The target is a nucleotidyltransferase domain-containing protein from a Chloroflexota bacterium.

Target sequence: MNPRRTRQVRTRKNKRVAPREIRAVVKKITQHFDPERVILFGSYAYGKPNAFSDVDLLVVLKTHERPRAKQIEIVRALSPHPFGMDILVRTPEQLEQRIRLGDPFMQEIAQRGKVLYERPRR

Starting binder: MKLIFKKMFKVFRKVVKELPGISELQIYSYADRLMEIIEYIDNEKEFEENLKYYSPKARRVFKKIYKDPELKKELKEIKKELEKLQ

Predicted complex (target, then binder):
Amino acid sequence: MNPRRTRQVRTRKNKRVAPREIRAVVKKITQHFDPERVILFGSYAYGKPNAFSDVDLLVVLKTHERPRAKQIEIVRALSPHPFGMDILVRTPEQLEQRIRLGDPFMQEIAQRGKVLYERPRR
Amino acid sequence: MKLIFKKMFKVFRKVVKELPGISELQIYSYADRLMEIIEYIDNEKEFEENLKYYSPKARRVFKKIYKDPELKKELKEIKKELEKLQ
């Protein structure tokens, strides 16, 4: 039994998810599901993430299915992945309705979220 | 629907006292997500199976609520009220 003399040339002490890892997930979502928008929220958008923080994404897409069914499809398509993710699906109409009704969670995403993807018009 | 969300917020406020690090806005988010799977509340295997589609942090919160007999009873009442709003 030989202990590896493998020393880590660079330390991997960065415990939070790198921006490029988040972009890769967003790209996979956009390629397979054609959303209108993908919005980063929570600690990675406007807080102080740590090693245990989930990446929080709101996926805005039009669907005839229940948003929960679409959320399941997206989670399955992203599996396996190396970090915790929280995928929230809303239709554009649902998002607009919740904002009009004064939902403070949806209002914060709309005001402070970071739009990582938005479908081009035409 | 306002009254149903108030009841759900009350459930989460009870559990937050035992789980530091959950903000008021996370309570709104978690309430929405628990509403998405409340139809499974009467079947433990189905409820647990549906938890795997949520983040580890959300899973821990929902499991804690589910294992608390009083909070689970409140969830069952919320489910019945939601069914009346159809």

All structures and binding effects here are computed predictions, not measurements.

## Position 33

What happens with glutamate in place of the binder's Arg33, which forms a salt bridge with the target's Asp86? Predicted affinity is far lower, and no reliable complex emerges. Setting one acid against another probably turns attraction into repulsion.

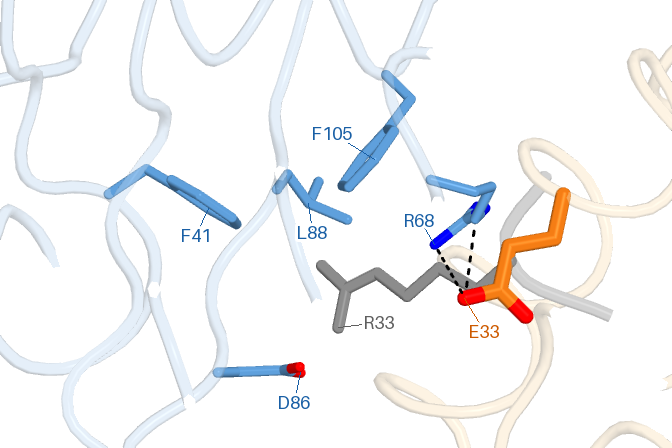
Glutamate in place of Arg33 near Asp86 and Leu88, with the old side chain gray, the new one orange and target residues blue. Here and below, any dashes link polar atoms that lie close in one sampled model; only those that persist from model to model count as bonds in the text.

## Position 50

How about aspartate in place of Asn50, which hydrogen-bonds to the target's Arg68? This is expected to hurt binding. A salt bridge replaces the hydrogen bonds and the binder shifts, suggesting that the amide's geometry matters more than added charge.

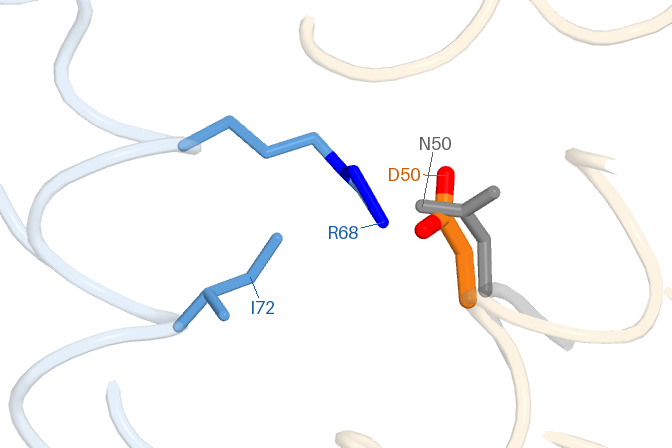
Aspartate in place of Asn50, with target Arg68 and Ile72.

## Position 36

What does lysine do in place of Glu36, which touches the target's Arg68 and pairs with its Arg90? It is predicted to diminish binding sharply, leaving no dependable model. The neighboring arginines likely repel another positive charge.

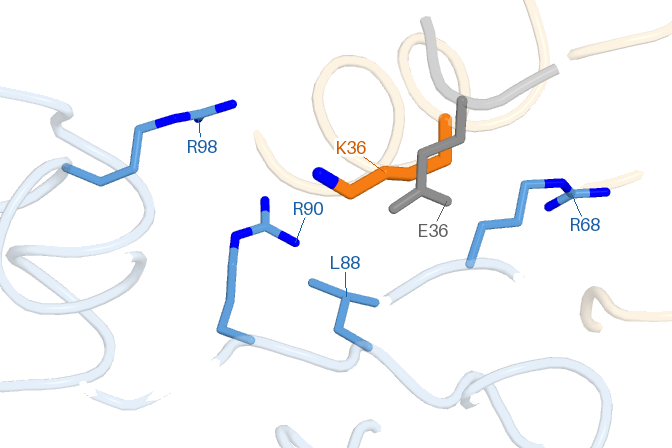
Lysine in place of Glu36, with target Arg68 and Arg90.

## Positions 11, 26, 33 and 54

What about isoleucine in place of Val11, glutamate in place of Gln26, methionine in place of Arg33 and phenylalanine in place of Tyr54? The first two lack steady contacts, while Arg33 pairs with target Asp86 and Tyr54 hydrogen-bonds to target Arg68.

Predicted affinity is about unchanged, so the start remains the working design. The binder shifts, Phe54 loses the hydrogen bond, and Met33 lies against target Asp86 and Leu88. Nonpolar packing may offset the lost polar contacts.

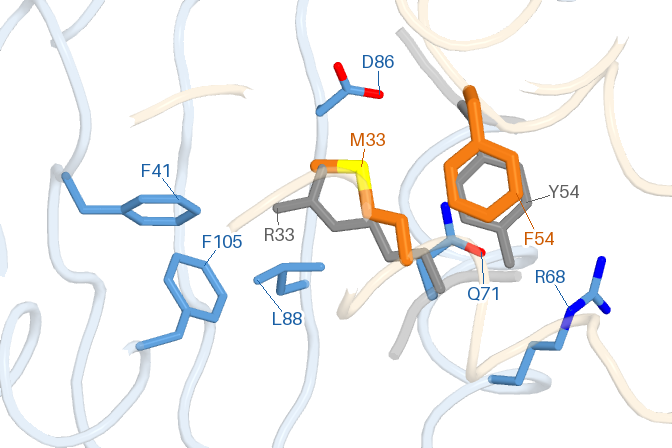
Methionine in place of Arg33 and phenylalanine in place of Tyr54, with target Arg68, Asp86 and Leu88.

## Positions 25, 33, 54 and 56

How does a candidate fare with serine in place of Leu25, leucine in place of Arg33, asparagine in place of Tyr54 and leucine in place of Pro56? On the target, the originals respectively contact Pro104 and Glu108, pair with Asp86, bond to Arg68, and graze Asp54 and Gly84.

It is expected to be a much weaker binder. Without a trustworthy model, no single mutation can be blamed.

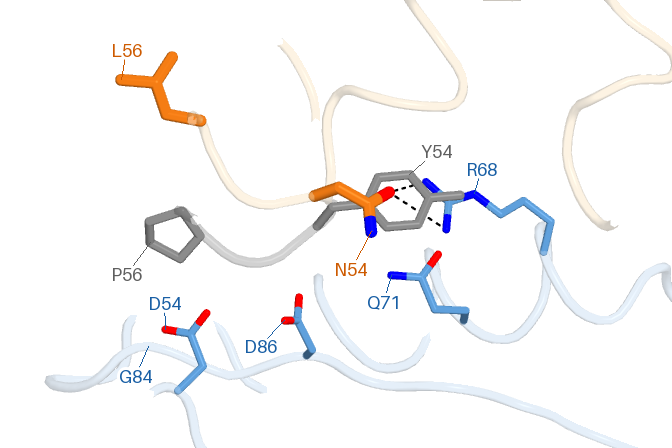
Asparagine in place of Tyr54 and leucine in place of Pro56, with target Asp54, Arg68 and Gly84.

## Position 28

What comes of proline in place of Tyr28, which rests against the target's Pro104 and Phe105? Predicted affinity is higher, and this becomes the working design. Pro28 keeps the Phe105 contact, while the binder's Phe5 gains target Leu101, Asp103 and Pro104. Removing the bulky ring may let the first helix settle closer.

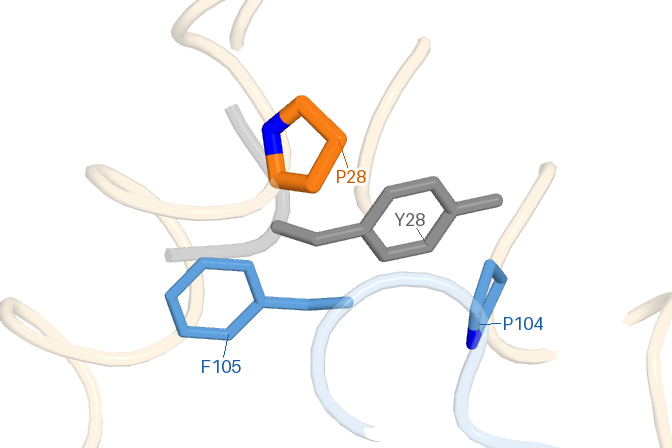
Proline in place of Tyr28, with target Pro104 and Phe105.

## Positions 9, 28, 36 and 54

What follows from methionine in place of Phe9, isoleucine in place of Pro28, aspartate in place of Glu36 and phenylalanine in place of Tyr54? The originals touch target Pro104, Phe105, Arg68 plus Arg90, and Arg68, respectively.

The set is expected to hurt considerably. Asp36 still pairs with target Arg90, but Met9 loses contact, Phe54 cannot donate a hydrogen bond, and Phe5 gives up some packing. These losses probably add up.

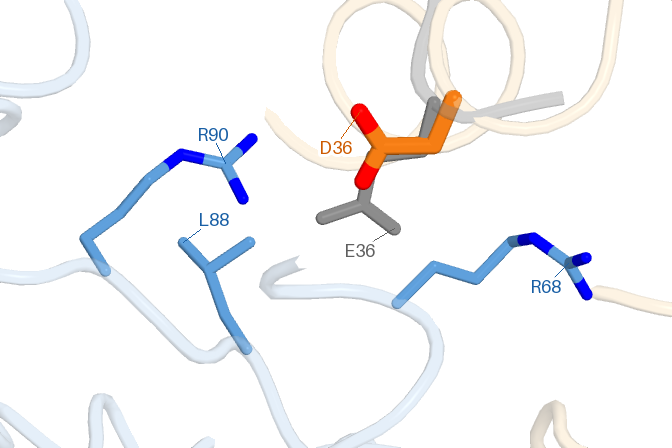
Aspartate in place of Glu36, with target Arg68 and Arg90.

## Positions 36, 50, 53 and 55

What if the binder has aspartate in place of Glu36, histidine in place of Asn50, phenylalanine in place of Tyr53 and asparagine in place of Ser55? Glu36 and Asn50 meet target Arg68, Tyr53 lies along the target's helix and bonds to Gln71 and Arg76, and Ser55 bonds to target Asp54 and Asp86.

Predicted affinity is much lower. Asp36 and His50 stay engaged, but Phe53 retains only target Ile72, and Asn55 has no steady partner. The lost hydrogen bonds are a plausible cause.

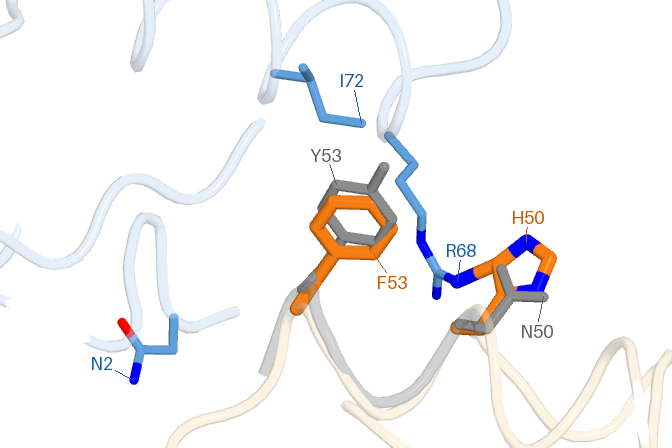
Phenylalanine in place of Tyr53 and histidine in place of Asn50 near target Arg68 and Ile72, with the old binder overlaid on the new pose.

## Positions 5, 29, 36 and 39

What about leucine in place of Phe5, alanine in place of Ser29, and glutamine in place of both Glu36 and Glu39? Phe5 covers the target's loop around Asp103, Ser29 touches target Phe105, and the glutamates pair with target Arg90 and Arg66.

This is predicted to diminish binding greatly. Ala29 keeps its contact, but Leu5 disengages and both salt bridges vanish, likely because neutral amides complement arginine less well.

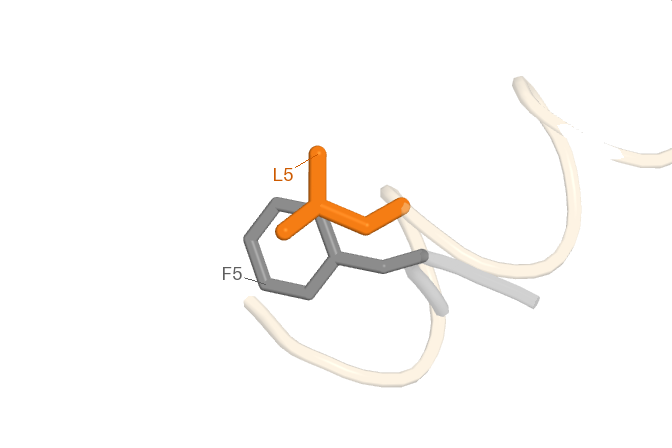
Leucine in place of Phe5, with the old binder overlaid on the new pose and no target residue close enough to draw.

## Positions 26 and 36

How do lysine in place of Gln26, which has no steady partner, and aspartate in place of Glu36, beside target Arg68 and Arg90, work together? They are predicted to boost binding, and both join the working design.

Lys26 forms a salt bridge with target Asp56, and Asp36 keeps the one with Arg90. The binder's Asp32 also regains a pairing with target Arg98, though Arg33 loses its own with Asp86. The added charge pairs may explain the gain, but neither mutation is tested alone.

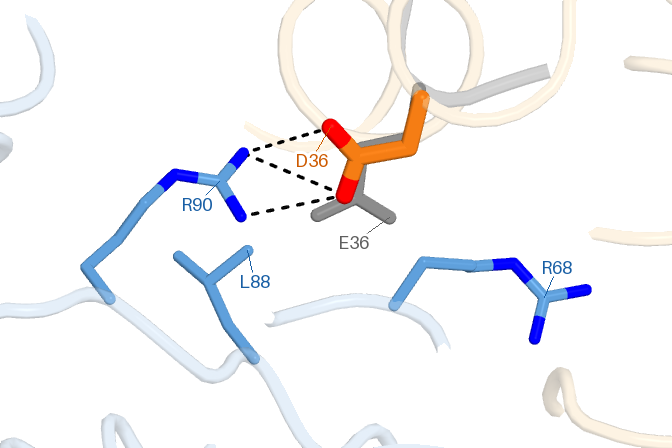
Aspartate in place of Glu36, with target Arg68, Leu88 and Arg90.

## Positions 33 and 55

What happens with glutamate in place of Arg33, now contacting target Asp56 and Asp86, plus alanine in place of Ser55, bonded to target Asp54 and Asp86? The candidate is expected to be a far weaker binder. It shifts, bringing Glu33 to target Arg4 and Ala55 to target Asn2. The acidic patch probably repels glutamate, and alanine has no hydroxyl to hold it.

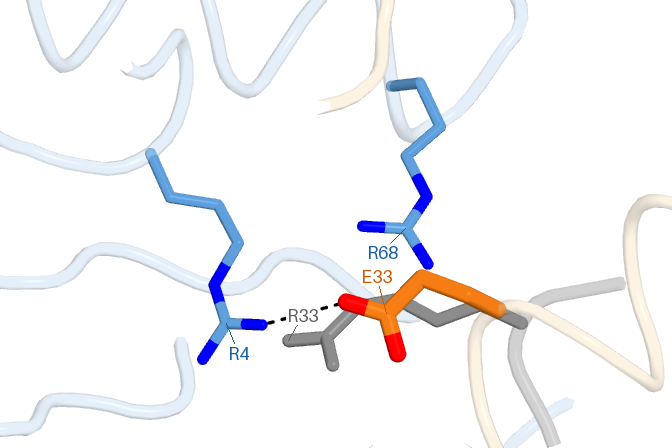
Glutamate in place of Arg33 near target Arg4 and Arg68, with the old binder overlaid on the new pose.

## Position 29

What does leucine do in place of Ser29, which touches only the target's Phe105? Predicted affinity is lower. Leu29 also reaches target Phe41, Asp86 and Leu88, but the binder's Phe5 loses some packing. With these neighbors, extra bulk may disturb the first helix.

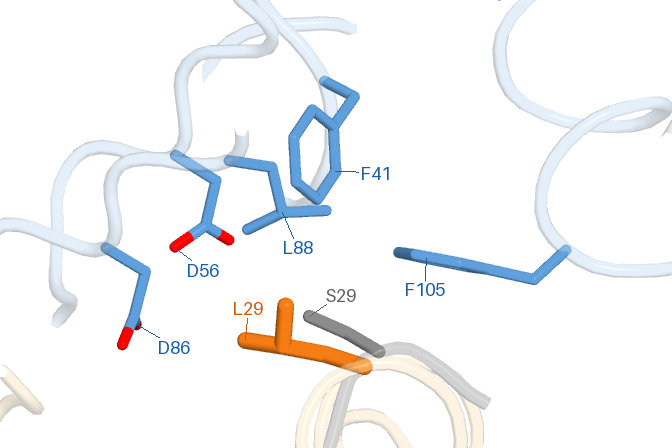
Leucine in place of Ser29, with target Phe41, Leu88 and Phe105.

## Positions 29 and 58

How about valine in place of Ser29, beside target Phe105, and histidine in place of Ala58, which skims target Asp86? The pair is expected to hurt. Neither adds contacts, and Arg33 swaps its salt bridge from target Asp56 to Asp86 while Ser55 loses a backbone hydrogen bond there. Crowding is one possible reason.

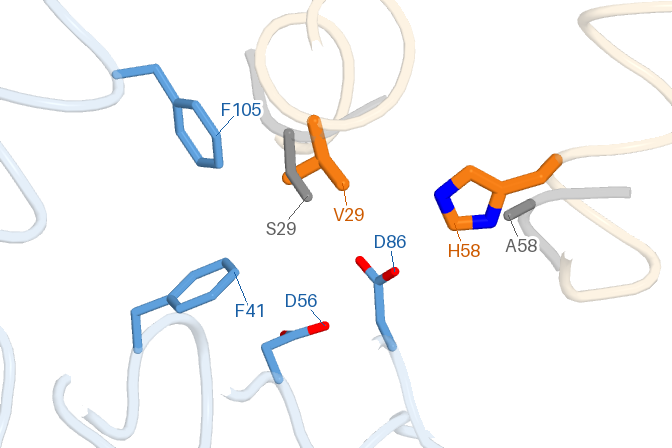
Valine in place of Ser29 and histidine in place of Ala58, with target Asp86 and Phe105.

## Positions 5, 32, 33 and 84

What comes of lysine in place of Phe5, phenylalanine in place of Asp32, methionine in place of Arg33 and alanine in place of Lys84? Phe5 covers the target's Asp103 loop, Asp32 pairs with target Arg90 and Arg98 but sits near Asp103, Arg33 meets target Asp56 and Asp86, and Lys84 has no steady contact.

This candidate is expected to be a weaker binder. Phe32 packs against target Leu88, Arg90, Phe105 and Met106, Met33 reaches Leu88, and Lys5 pairs with Asp103. Those gains apparently fail to repay the lost salt bridges and loop packing.

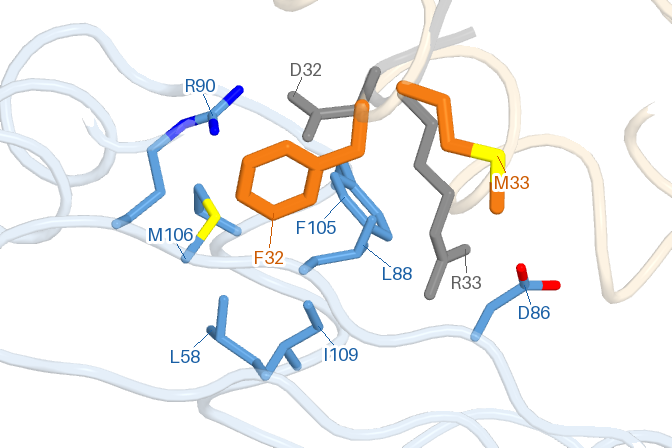
Phenylalanine in place of Asp32 and methionine in place of Arg33, with target Leu88, Arg90, Phe105 and Met106.

## Positions 5, 26, 53 and 54

What about asparagine in place of both Phe5 and Lys26, phenylalanine in place of Tyr53 and serine in place of Tyr54? The originals engage the target's Asp103 loop, Asp56, the helix bearing Arg76, and Arg68, respectively.

Predicted affinity is far lower, with no credible complex. Weakening so many anchors together is probably too much.

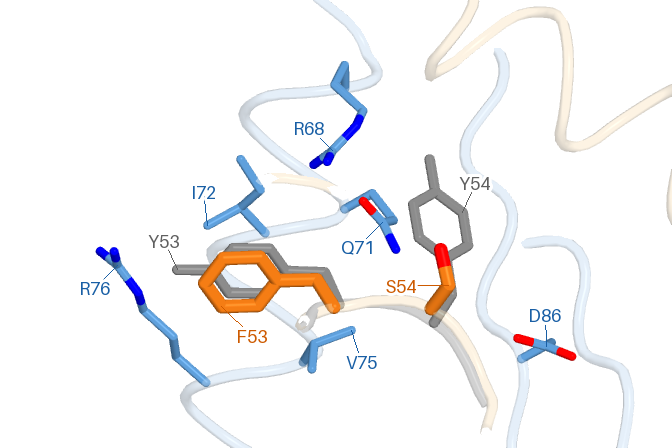
Phenylalanine in place of Tyr53 and serine in place of Tyr54, overlaid on the earlier pose with target Arg68 and Arg76.

## Positions 5, 29, 32 and 33

What follows from histidine in place of Phe5, leucine in place of both Ser29 and Arg33, and tyrosine in place of Asp32? On the target, Phe5 covers the Asp103 loop, Ser29 touches Phe105, Arg33 meets Asp56 and Asp86, and Asp32 pairs with Arg90 and Arg98.

The combination is predicted to boost binding and becomes the working design. Tyr32 packs much as phenylalanine does, but also hydrogen-bonds to target Arg98 and Asp103. His5 bonds to Arg98 too, and both leucines contact target Leu88. Since Leu29 is unfavorable alone, the benefit probably depends on the group forming a shared nonpolar patch.

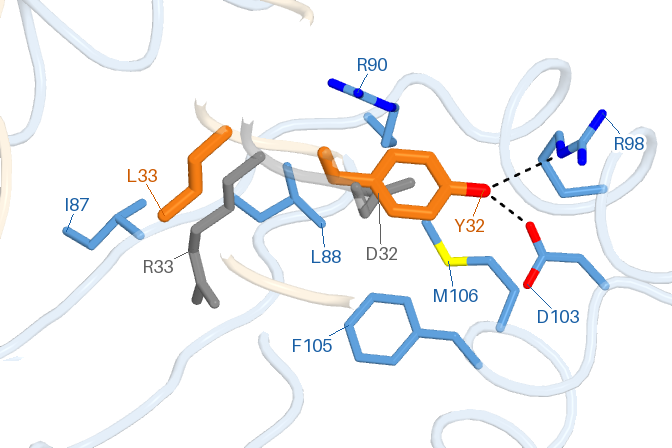
Tyrosine in place of Asp32 and leucine in place of Arg33, with target Leu88, Arg98, Asp103 and Phe105.

## What this target wants

That candidate is the best overall, with predicted affinity far above the start. It carries His5, Lys26, Pro28, Leu29, Tyr32, Leu33 and Asp36.

Final binder: MKLIHKKMFKVFRKVVKELPGISELKIPLYAYLLMDIIEYIDNEKEFEENLKYYSPKARRVFKKIYKDPELKKELKEIKKELEKLQ

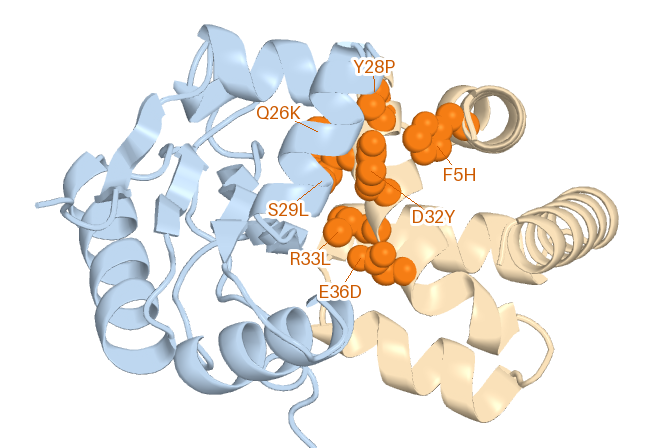
The final complex, with the target pale blue, the binder pale orange and side chains that differ from the start as orange spheres.

The predictions favor a nonpolar center on the binder's second helix, with Pro28, Leu29, Tyr32 and Leu33 covering the target's Phe41, Leu88, Phe105 and Met106. Tyr32 and His5 add hydrogen bonds at its edge. Around it, they favor complementary charges: lysine at 26 for target Asp56, and acids at 36 and 39 for target Arg90 and Arg66.

They also favor keeping the binder's Asn50 and Tyr54 for target Arg68, Tyr53 for the helix bearing Arg76, and Ser55 for Asp54 and Asp86, although only position 50 is tested alone. They disfavor an acid at 33 or 50, a positive charge at 36, and enlarging position 29 without changing its neighbors.